Scientist: The target is an antitoxin from Methanobrevibacter, possibly just one domain of it, and the binder is a nanobody aimed at a mostly helical site.

Target sequence: MSFESCLKTLMTTEKPIFYKKGRHGEKIPITNREQAIKKFIACEYGAIYENDAQVEILDYDEIDWLS

Starting nanobody: EVQLVESGGGLVQPGGSLRLSCAASGRTSSLKVMAWFRQAPGQEREFVAGILLVIGLTLYADSVRGRFTNSRDNSKNTLYLQMNSLRAEDTAVYYCAASRRYRSLLEPRAEDFDYWGQGTLVTVSS

A model of the two together, with the target as the first chain:
């Protein structure tokens, strides 16, 4: 999913949005759409995960992306 | 190779309104962010409002939130700043700026913007 597609998802989704720092981090609800988008832009290694119930901003650090 | 031209500045009474325009031309497809900055005499340029071009999200400095509205005309490559409830402290030269980087909108600083207009003067005085 491209960076622009992720931004469009955050802007248009009607699902609740959560933020998660790292793979094992606490899931934190974000109720403000502007905050969610700024949070995603701030992620150096970020991804969007969506299921039927919710959208998650997954904020990986550099170690999480190394293979 | 991006040119930004501001217009719409002038003299207005406190409580009045003014609409600024910024026309962008040239190789605008690389732009990710456009913003308004302002500079009062003896001050550094300060962020006023910005827009994330791909989705139209607008962000505002706390000092103007609720009074200023940032918008754009996608068909004309033009960014607008509607300024309502103007105060004396809004007196400044207003600059249009653009950046090729999404992150320039997070903590907007003048040094993080790649392209600048020449500015348009707004004076709020009795």
């Amino acid at each position: 999913m491209s960076f622009e597609s992720c931004l469009k998802t955050l802007m248009t989704t009607e699902k609740p949005i959560f933020y998660k720092k790292g793979r094992h981090g606490e899931k934190i609800p974000i109720t403000n759409r502007e905050q969610a988008i700024k949070k995603f832009i701030a992620c150096e290694y970020g991804a969007i995960y969506e299921n039927d119930a919710q959208v998650e901003i997954l904020d990986y650090d550099e170690i999480d992306w190394l293979s | 190779e991006v040119q930004l031209v501001e217009s719409g500045g002038g003299l207005v009474q406190p409580g009045g309104s003014l609409r600024l325009s910024c026309a962008a031309s040239g190789r605008t497809s690389s732009l990710k962010v456009m913003a308004w900055f302002r500079q009062a005499p003896g001050q550094e340029r300060e962020f006023v409002a910005g827009i994330l071009l791909v989705i139209g999200l607008t962000l505002y400095a706390d000092s103007v939130r609720g009074r200023f509205t940032n918008s754009r005309d996608n068909s004309k490559n033009t960014l607008y700043l509607q300024m309502n409830s103007l105060r004396a402290e809004d007196t400044a030269v207003y600059y249009c700026a653009a950046s090729r980087r999404y992150r320039s909108l997070l903590e907007p600083r003048a040094e993080d913007f790649d392209y600048w207009g020449q500015g348009t003067l707004v004076t709020v005085s009795s």

What does the site look like?

Colleague: It runs across target Phe3, Glu4, Leu7, Lys8 and Met11, and a second helical stretch bearing Glu34, Ile37, Lys38, Ile41 and Ala42, so it mixes hydrophobic and charged side chains. Numbering is sequential along each chain, with no antibody scheme. Every structure and effect here comes from computation rather than measurement.

Scientist: Binder Leu59, in CDR2, rests against target Glu34 and Lys38. Is L59I affinity-enhancing, affinity-reducing or neutral?

Colleague: It is predicted to enhance affinity, and this mutant becomes the working design. Isoleucine touches the same two residues. Its branch, nearer the backbone, may fit their side-chain carbons better.

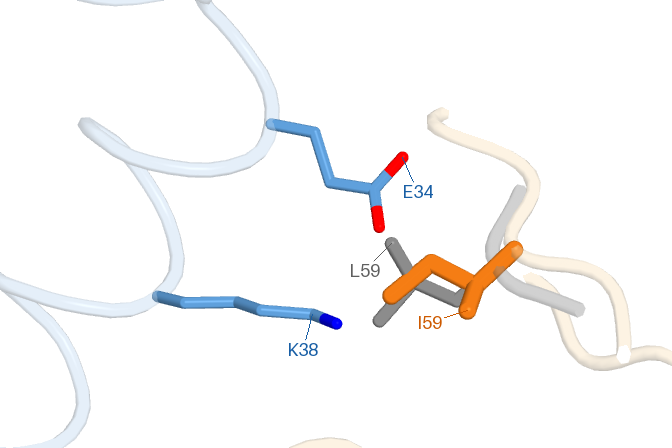
L59I beside target Glu34 and Lys38, with the old side chain gray, the new one orange and target residues blue. Here and below, any dashes link polar atoms that lie close in one sampled model; the text goes by what most predictions agree on, which may be fewer bonds.

Scientist: In CDR3, Leu106 packs against target Lys38, Ile41 and Ala42. Would I regret ordering L106E?

Colleague: Probably, since predicted binding gets far worse. No reliable pose emerges. Despite the nearby lysine, a carboxylate likely pays too much for shedding water against Ile41 and Ala42.

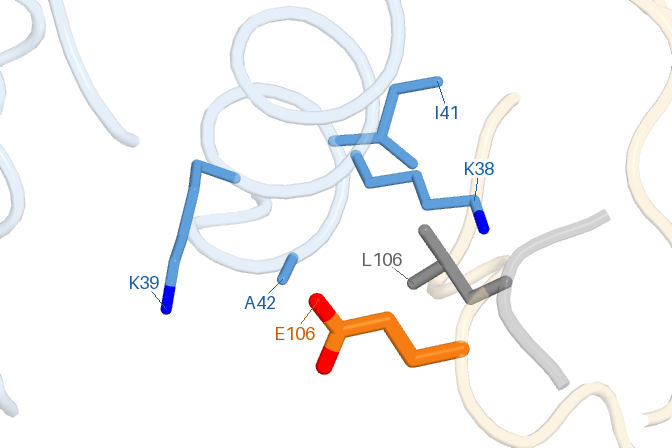
L106E with target Lys38, Lys39, Ile41 and Ala42.

Scientist: Ser104, also in CDR3, has no lasting contact with the target. How would a version differing only by S104A compare?

Colleague: Its expected affinity is comparable. Alanine makes no steady contact either, so the hydroxyl seems dispensable. The working design keeps serine.

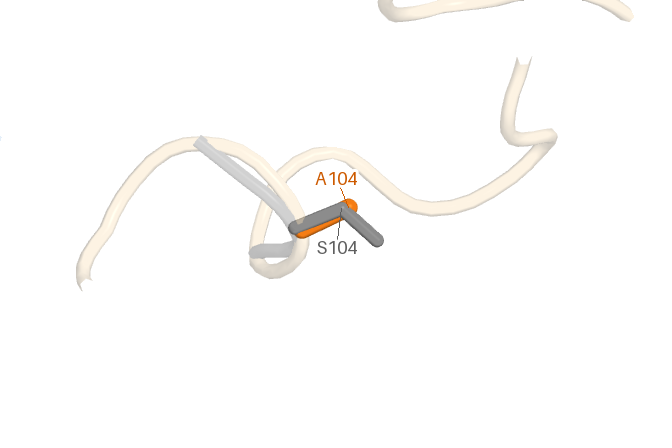
S104A, with no target residue close enough to draw.

Scientist: Glu111 is another CDR3 residue without a steady target partner. Does the nanobody bind better with E111S?

Colleague: No, about the same in the prediction, and glutamate stays. Serine also finds no partner, suggesting that this charge matters little to the interface.

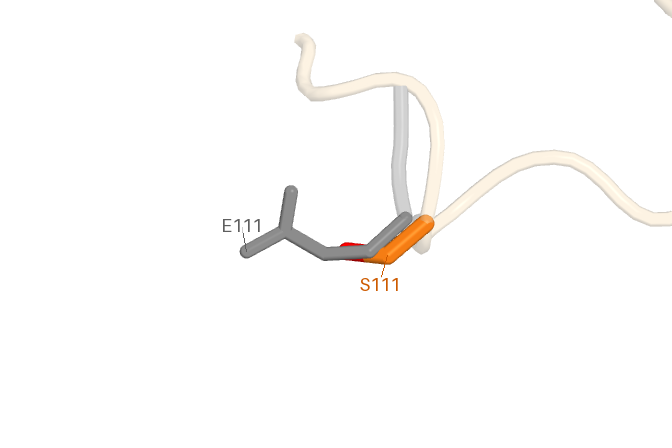
E111S, with no target residue nearby.

Scientist: CDR3's Arg103 hydrogen-bonds to the backbone of target Ile41 and Ala42. How would you categorise R103H?

Colleague: As affinity-neutral in the model, so it isn't adopted. Histidine keeps the Ile41 bond and packs on that residue, but loses the Ala42 bond. Binder Tyr102 also gains packing with target Glu4. Those gains and losses may cancel.

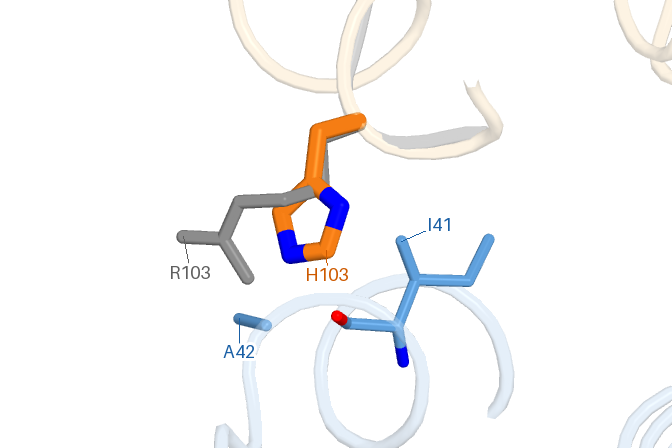
R103H beside target Ile41 and Ala42.

Scientist: Tyr102 itself, in CDR3, lies against target Phe3 and Leu7 and hydrogen-bonds to Glu4. Is Y102R an order I'd regret?

Colleague: Likely so: computed binding falls sharply, and the complex can't be placed with confidence. Arginine could in principle pair with Glu4, but it probably can't replace an aromatic ring against the hydrophobic residues.

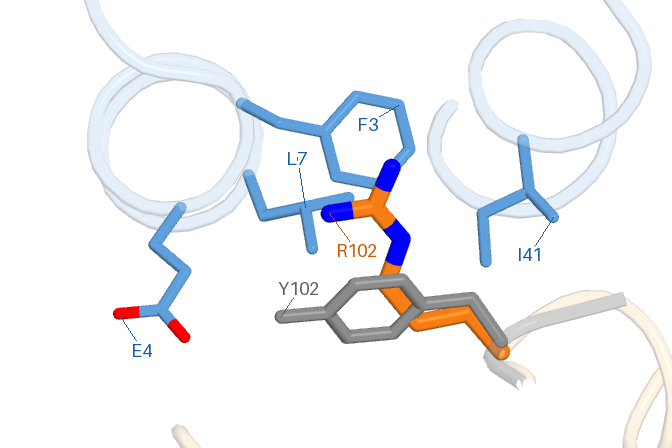
Y102R laid onto the earlier pose, with target Phe3, Glu4, Leu7 and Ile41.

Scientist: Neither Leu53 in CDR2 nor Phe113 in CDR3 touches the target consistently. Imagine the working design with L53P+F113Y. How does its affinity compare?

Colleague: It is predicted to be higher, and both mutations are carried forward. Neither new residue makes steady contact, so the contacts don't explain the gain. Proline might stiffen CDR2, but the effects of the two can't be separated.

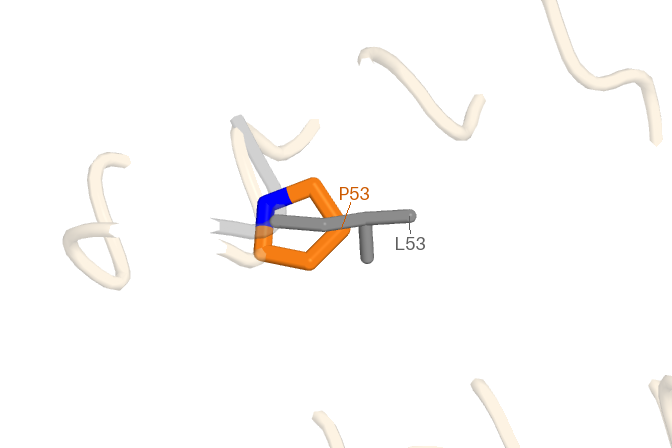
L53P, with no target residue in drawing range.

Scientist: Lys32, in CDR1, forms a salt bridge with target Glu4. Does K32N improve binding?

Colleague: No, modelled binding is much weaker, with no dependable pose. Asparagine is shorter and uncharged, so the lost charge pair is the likely cause.

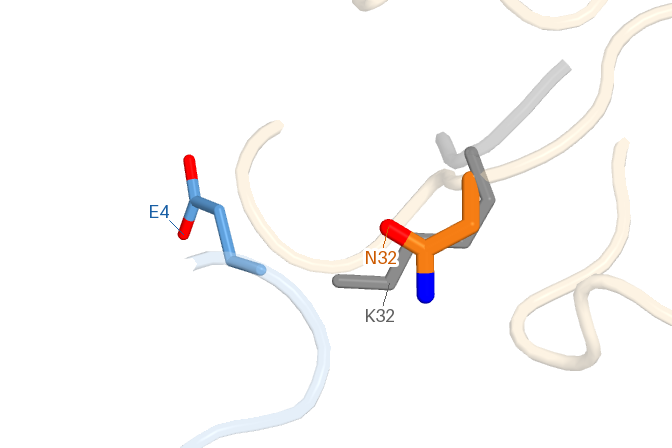
K32N with target Glu4.

Scientist: CDR2's Ile55 contacts target Leu7, Lys8, Met11 and Ile37, while Leu106 covers Lys38, Ile41 and Ala42. Which category does I55V+L106S fall into?

Colleague: Strongly affinity-reducing, by prediction. Valine no longer reaches Ile37. Serine still touches Ile41 and Ala42 and hydrogen-bonds to the Lys38 backbone. Elsewhere, the binder's framework Arg65 gains a salt bridge to target Glu34, and Arg103 stops packing on Ala42. The new polar contacts apparently don't repay the lost hydrophobic bulk, though either mutation could be responsible.

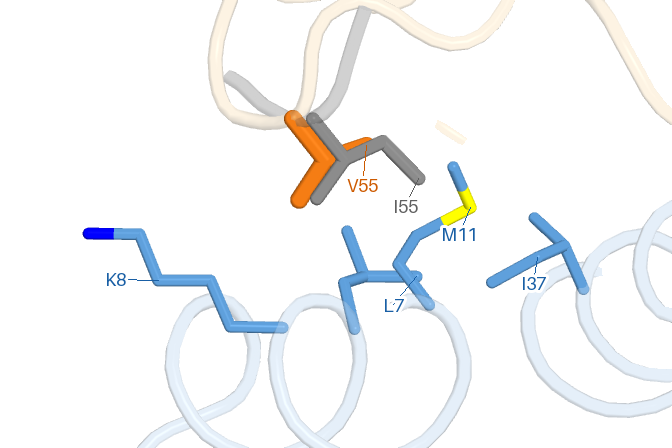
I55V among target Leu7, Lys8, Met11 and Ile37.

Scientist: Ser29, in CDR1, has no regular target contact. Would I be sorry to order S29D?

Colleague: Not really; expected binding is essentially unchanged. Aspartate doesn't engage the target either, which probably explains why the charge is tolerated. Serine remains.

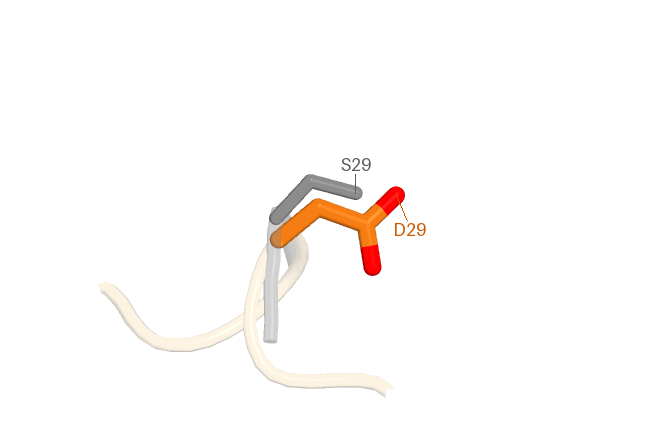
S29D, with no target residue near enough to show.

Scientist: Back to Ile55, against target Leu7, Lys8, Met11 and Ile37. Suppose the only difference is I55M?

Colleague: Predicted affinity is far lower than the working design's. Methionine keeps Leu7 and Met11 but loses Lys8 and Ile37, and binder Arg103 loses its packing on Ala42. Hydrophobicity alone seems insufficient: isoleucine's branched shape may be what spans both helical stretches.

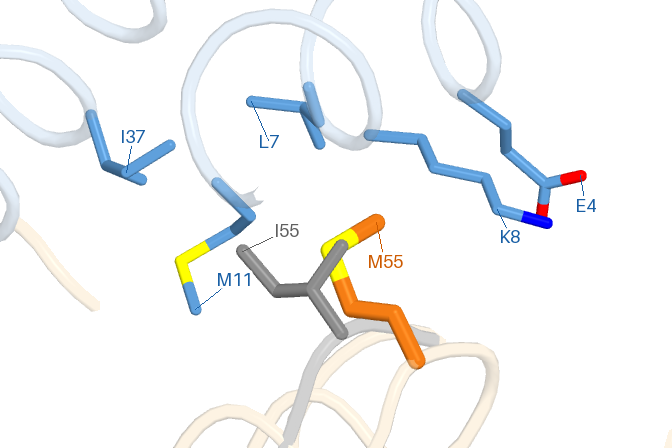
I55M with target Glu4, Leu7, Lys8, Met11 and Ile37.

Scientist: In the working design, CDR2's Leu52 only grazes target Ile37 and Ile41. Is binding better with L52F?

Colleague: No, it is computed to be far worse, and the pose becomes uncertain. Light contact needn't mean spare room, and the ring may crowd the interface or the binder's own loops.

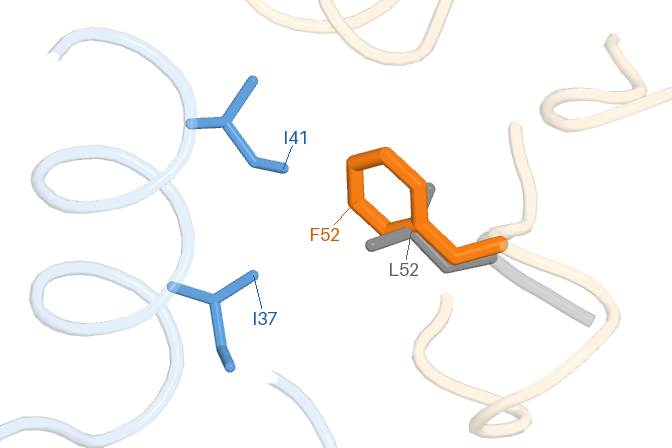
L52F near target Ile37 and Ile41.

Scientist: Lys32 pairs with target Glu4, and Ile59 sits against Glu34 and Lys38. How do you classify K32Y+I59A?

Colleague: As a large predicted loss of affinity, without a trustworthy pose. Tyrosine gives up the positive charge, as asparagine does, and alanine offers less packing surface. Either or both could account for it.

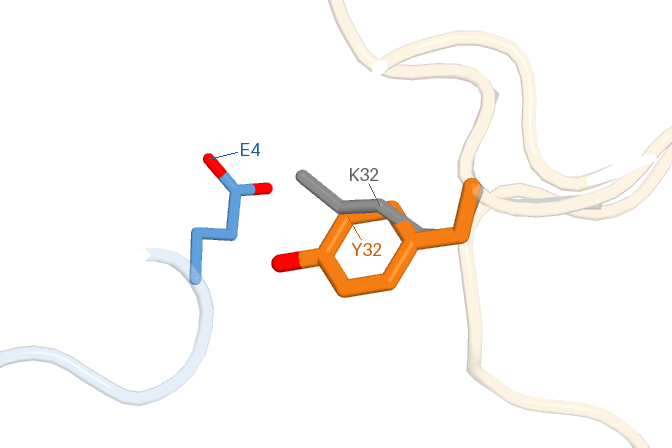
K32Y laid onto the earlier pose, beside target Glu4.

Scientist: CDR2's Leu57 contacts target Met11, Glu34 and Ile37. Tyr102 now packs on Phe3, Glu4, Leu7 and Ile41, still hydrogen-bonding to Glu4. Would I regret L57F+Y102L?

Colleague: Probably; modelled binding drops steeply and no convincing complex forms. Leucine can't make tyrosine's hydrogen bond, and phenylalanine may be too bulky at 57, but their shares are unknown.

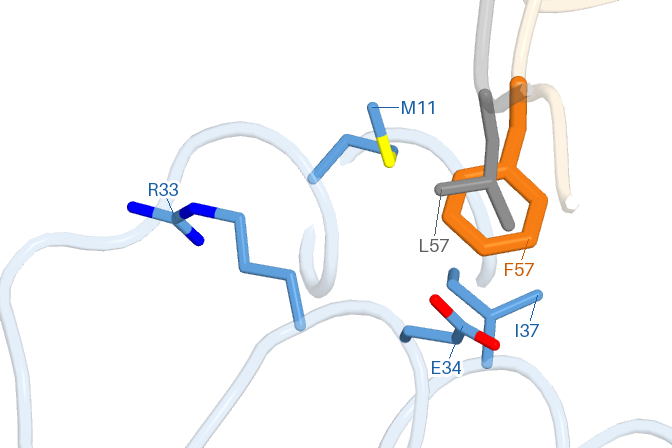
L57F with target Met11, Arg33, Glu34 and Ile37.

Scientist: Val54, in CDR2, leans on target Glu4, and Ile59 on Glu34 and Lys38. Picture a mutant with V54A+I59R. Where does its affinity land?

Colleague: Far below the working design's, according to the prediction, with no settled pose. Alanine trims the packing surface, while arginine might attract Glu34 yet be repelled by Lys38. Neither effect is isolated.

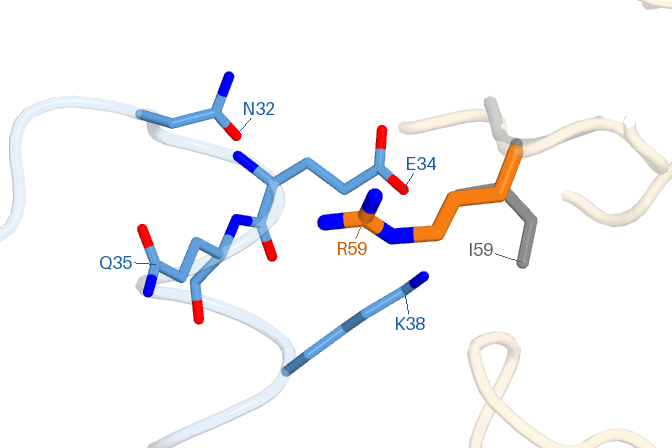
I59R laid onto the earlier pose, with target Asn32, Glu34, Gln35 and Lys38.

Scientist: Leu105, in CDR3, makes no persistent target contact. Does the nanobody bind better with L105V?

Colleague: Yes, it is predicted to, and the mutation joins the working design. Valine just brushes target Lys38 and Ile41. That is thin as an explanation, so it may also help settle the loop next to Leu106.

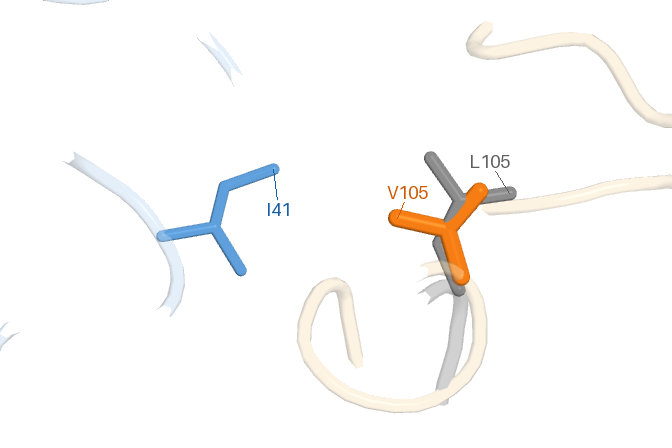
L105V near target Ile41.

Scientist: Val54 touches target Glu4, and Tyr102 bonds to it while also covering Phe3, Leu7 and Ile41. Is V54H+Y102V enhancing, reducing or neutral?

Colleague: Heavily reducing, as computed, and no pose is well supported. Valine lacks the ring and hydroxyl, which fits the other replacements of Tyr102. Histidine at 54 could contribute too.

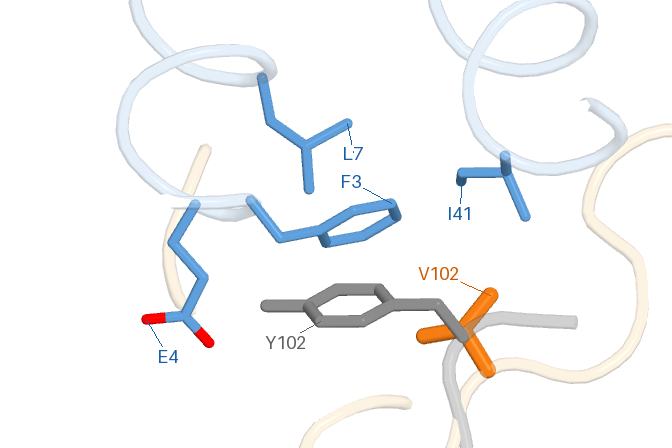
Y102V laid onto the earlier pose, with target Phe3, Glu4, Leu7 and Ile41.

Scientist: Ile55 meets target Leu7, Lys8, Met11 and Ile37, and Leu106 meets Lys38, Ile41 and Ala42. Would ordering I55F+L106W be a mistake?

Colleague: Probably, as expected binding is much poorer, with no reliable placement. Large rings may overfill spaces that suit branched aliphatic residues, though this pair can't show which matters more.

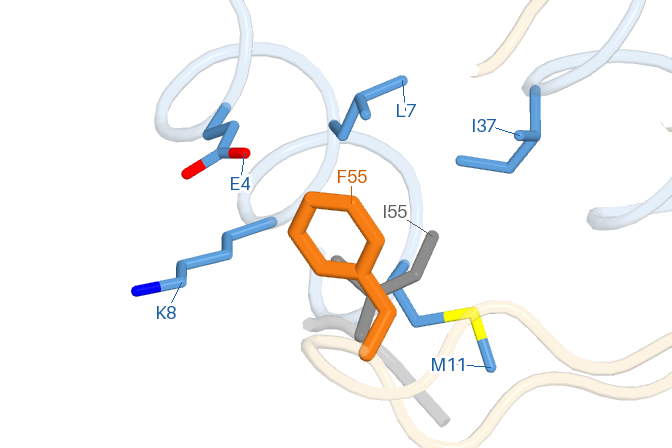
I55F laid onto the earlier pose, with target Glu4, Leu7, Lys8, Met11 and Ile37.

Scientist: Leu57 lies on target Met11, Glu34 and Ile37, with Leu106 placed as before. How would L57N+L106W compare?

Colleague: Its predicted affinity is much lower, and its pose is unresolved. Asparagine brings a polar group to a largely hydrophobic patch, and tryptophan may be too big. Both mutants carrying Trp106 fare badly, but each has a second mutation.

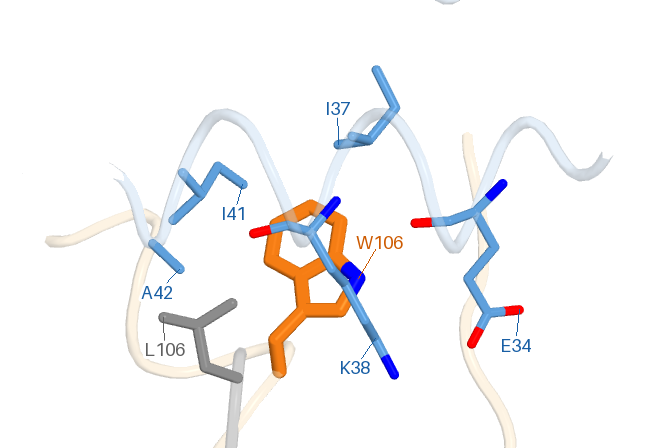
L106W laid onto the earlier pose, with target Glu34, Ile37, Lys38, Ile41 and Ala42.

Scientist: Which design comes out best overall?

Colleague: The one with L53P+L59I+L105V+F113Y. It is predicted to bind far better than the starting nanobody, although its modelled interface is only moderately confident.

Final sequence: EVQLVESGGGLVQPGGSLRLSCAASGRTSSLKVMAWFRQAPGQEREFVAGILPVIGLTIYADSVRGRFTNSRDNSKNTLYLQMNSLRAEDTAVYYCAASRRYRSVLEPRAEDYDYWGQGTLVTVSS

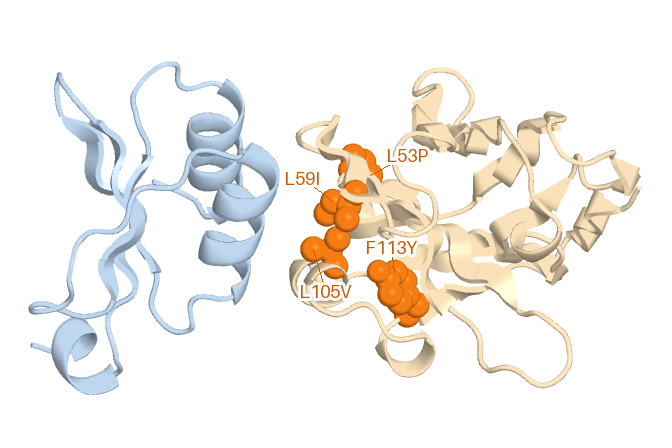
The final complex, with the target pale blue, the binder pale orange and the side chains that differ from the start as orange spheres.

Scientist: So what does this target want from a binder?

Colleague: The predictions favor branched aliphatic side chains across its helices: binder Ile55 spanning target Leu7, Met11 and Ile37, Leu106 over Ile41 and Ala42, and Ile59 against Glu34 and Lys38. Val54 and Leu57 add packing, though they change only in double mutants.

Around target Glu4, they favor a positive charge at binder position 32 and a tyrosine at 102, which supplies both a hydrogen bond and a ring against Phe3 and Leu7. Position 103 hydrogen-bonds to the target backbone, with arginine or histidine serving about equally. Framework Arg65 pairs with target Glu34, though its contribution is untested.

They argue against removing the charge at 32, putting charged residues at 102 or 106, reshaping Ile55, or placing a ring at 52. Positions 29, 104 and 111 tolerate the changes tried, and the predicted gains come from a subtle reshaping at 59 and from mutations at or beyond the edge of the interface.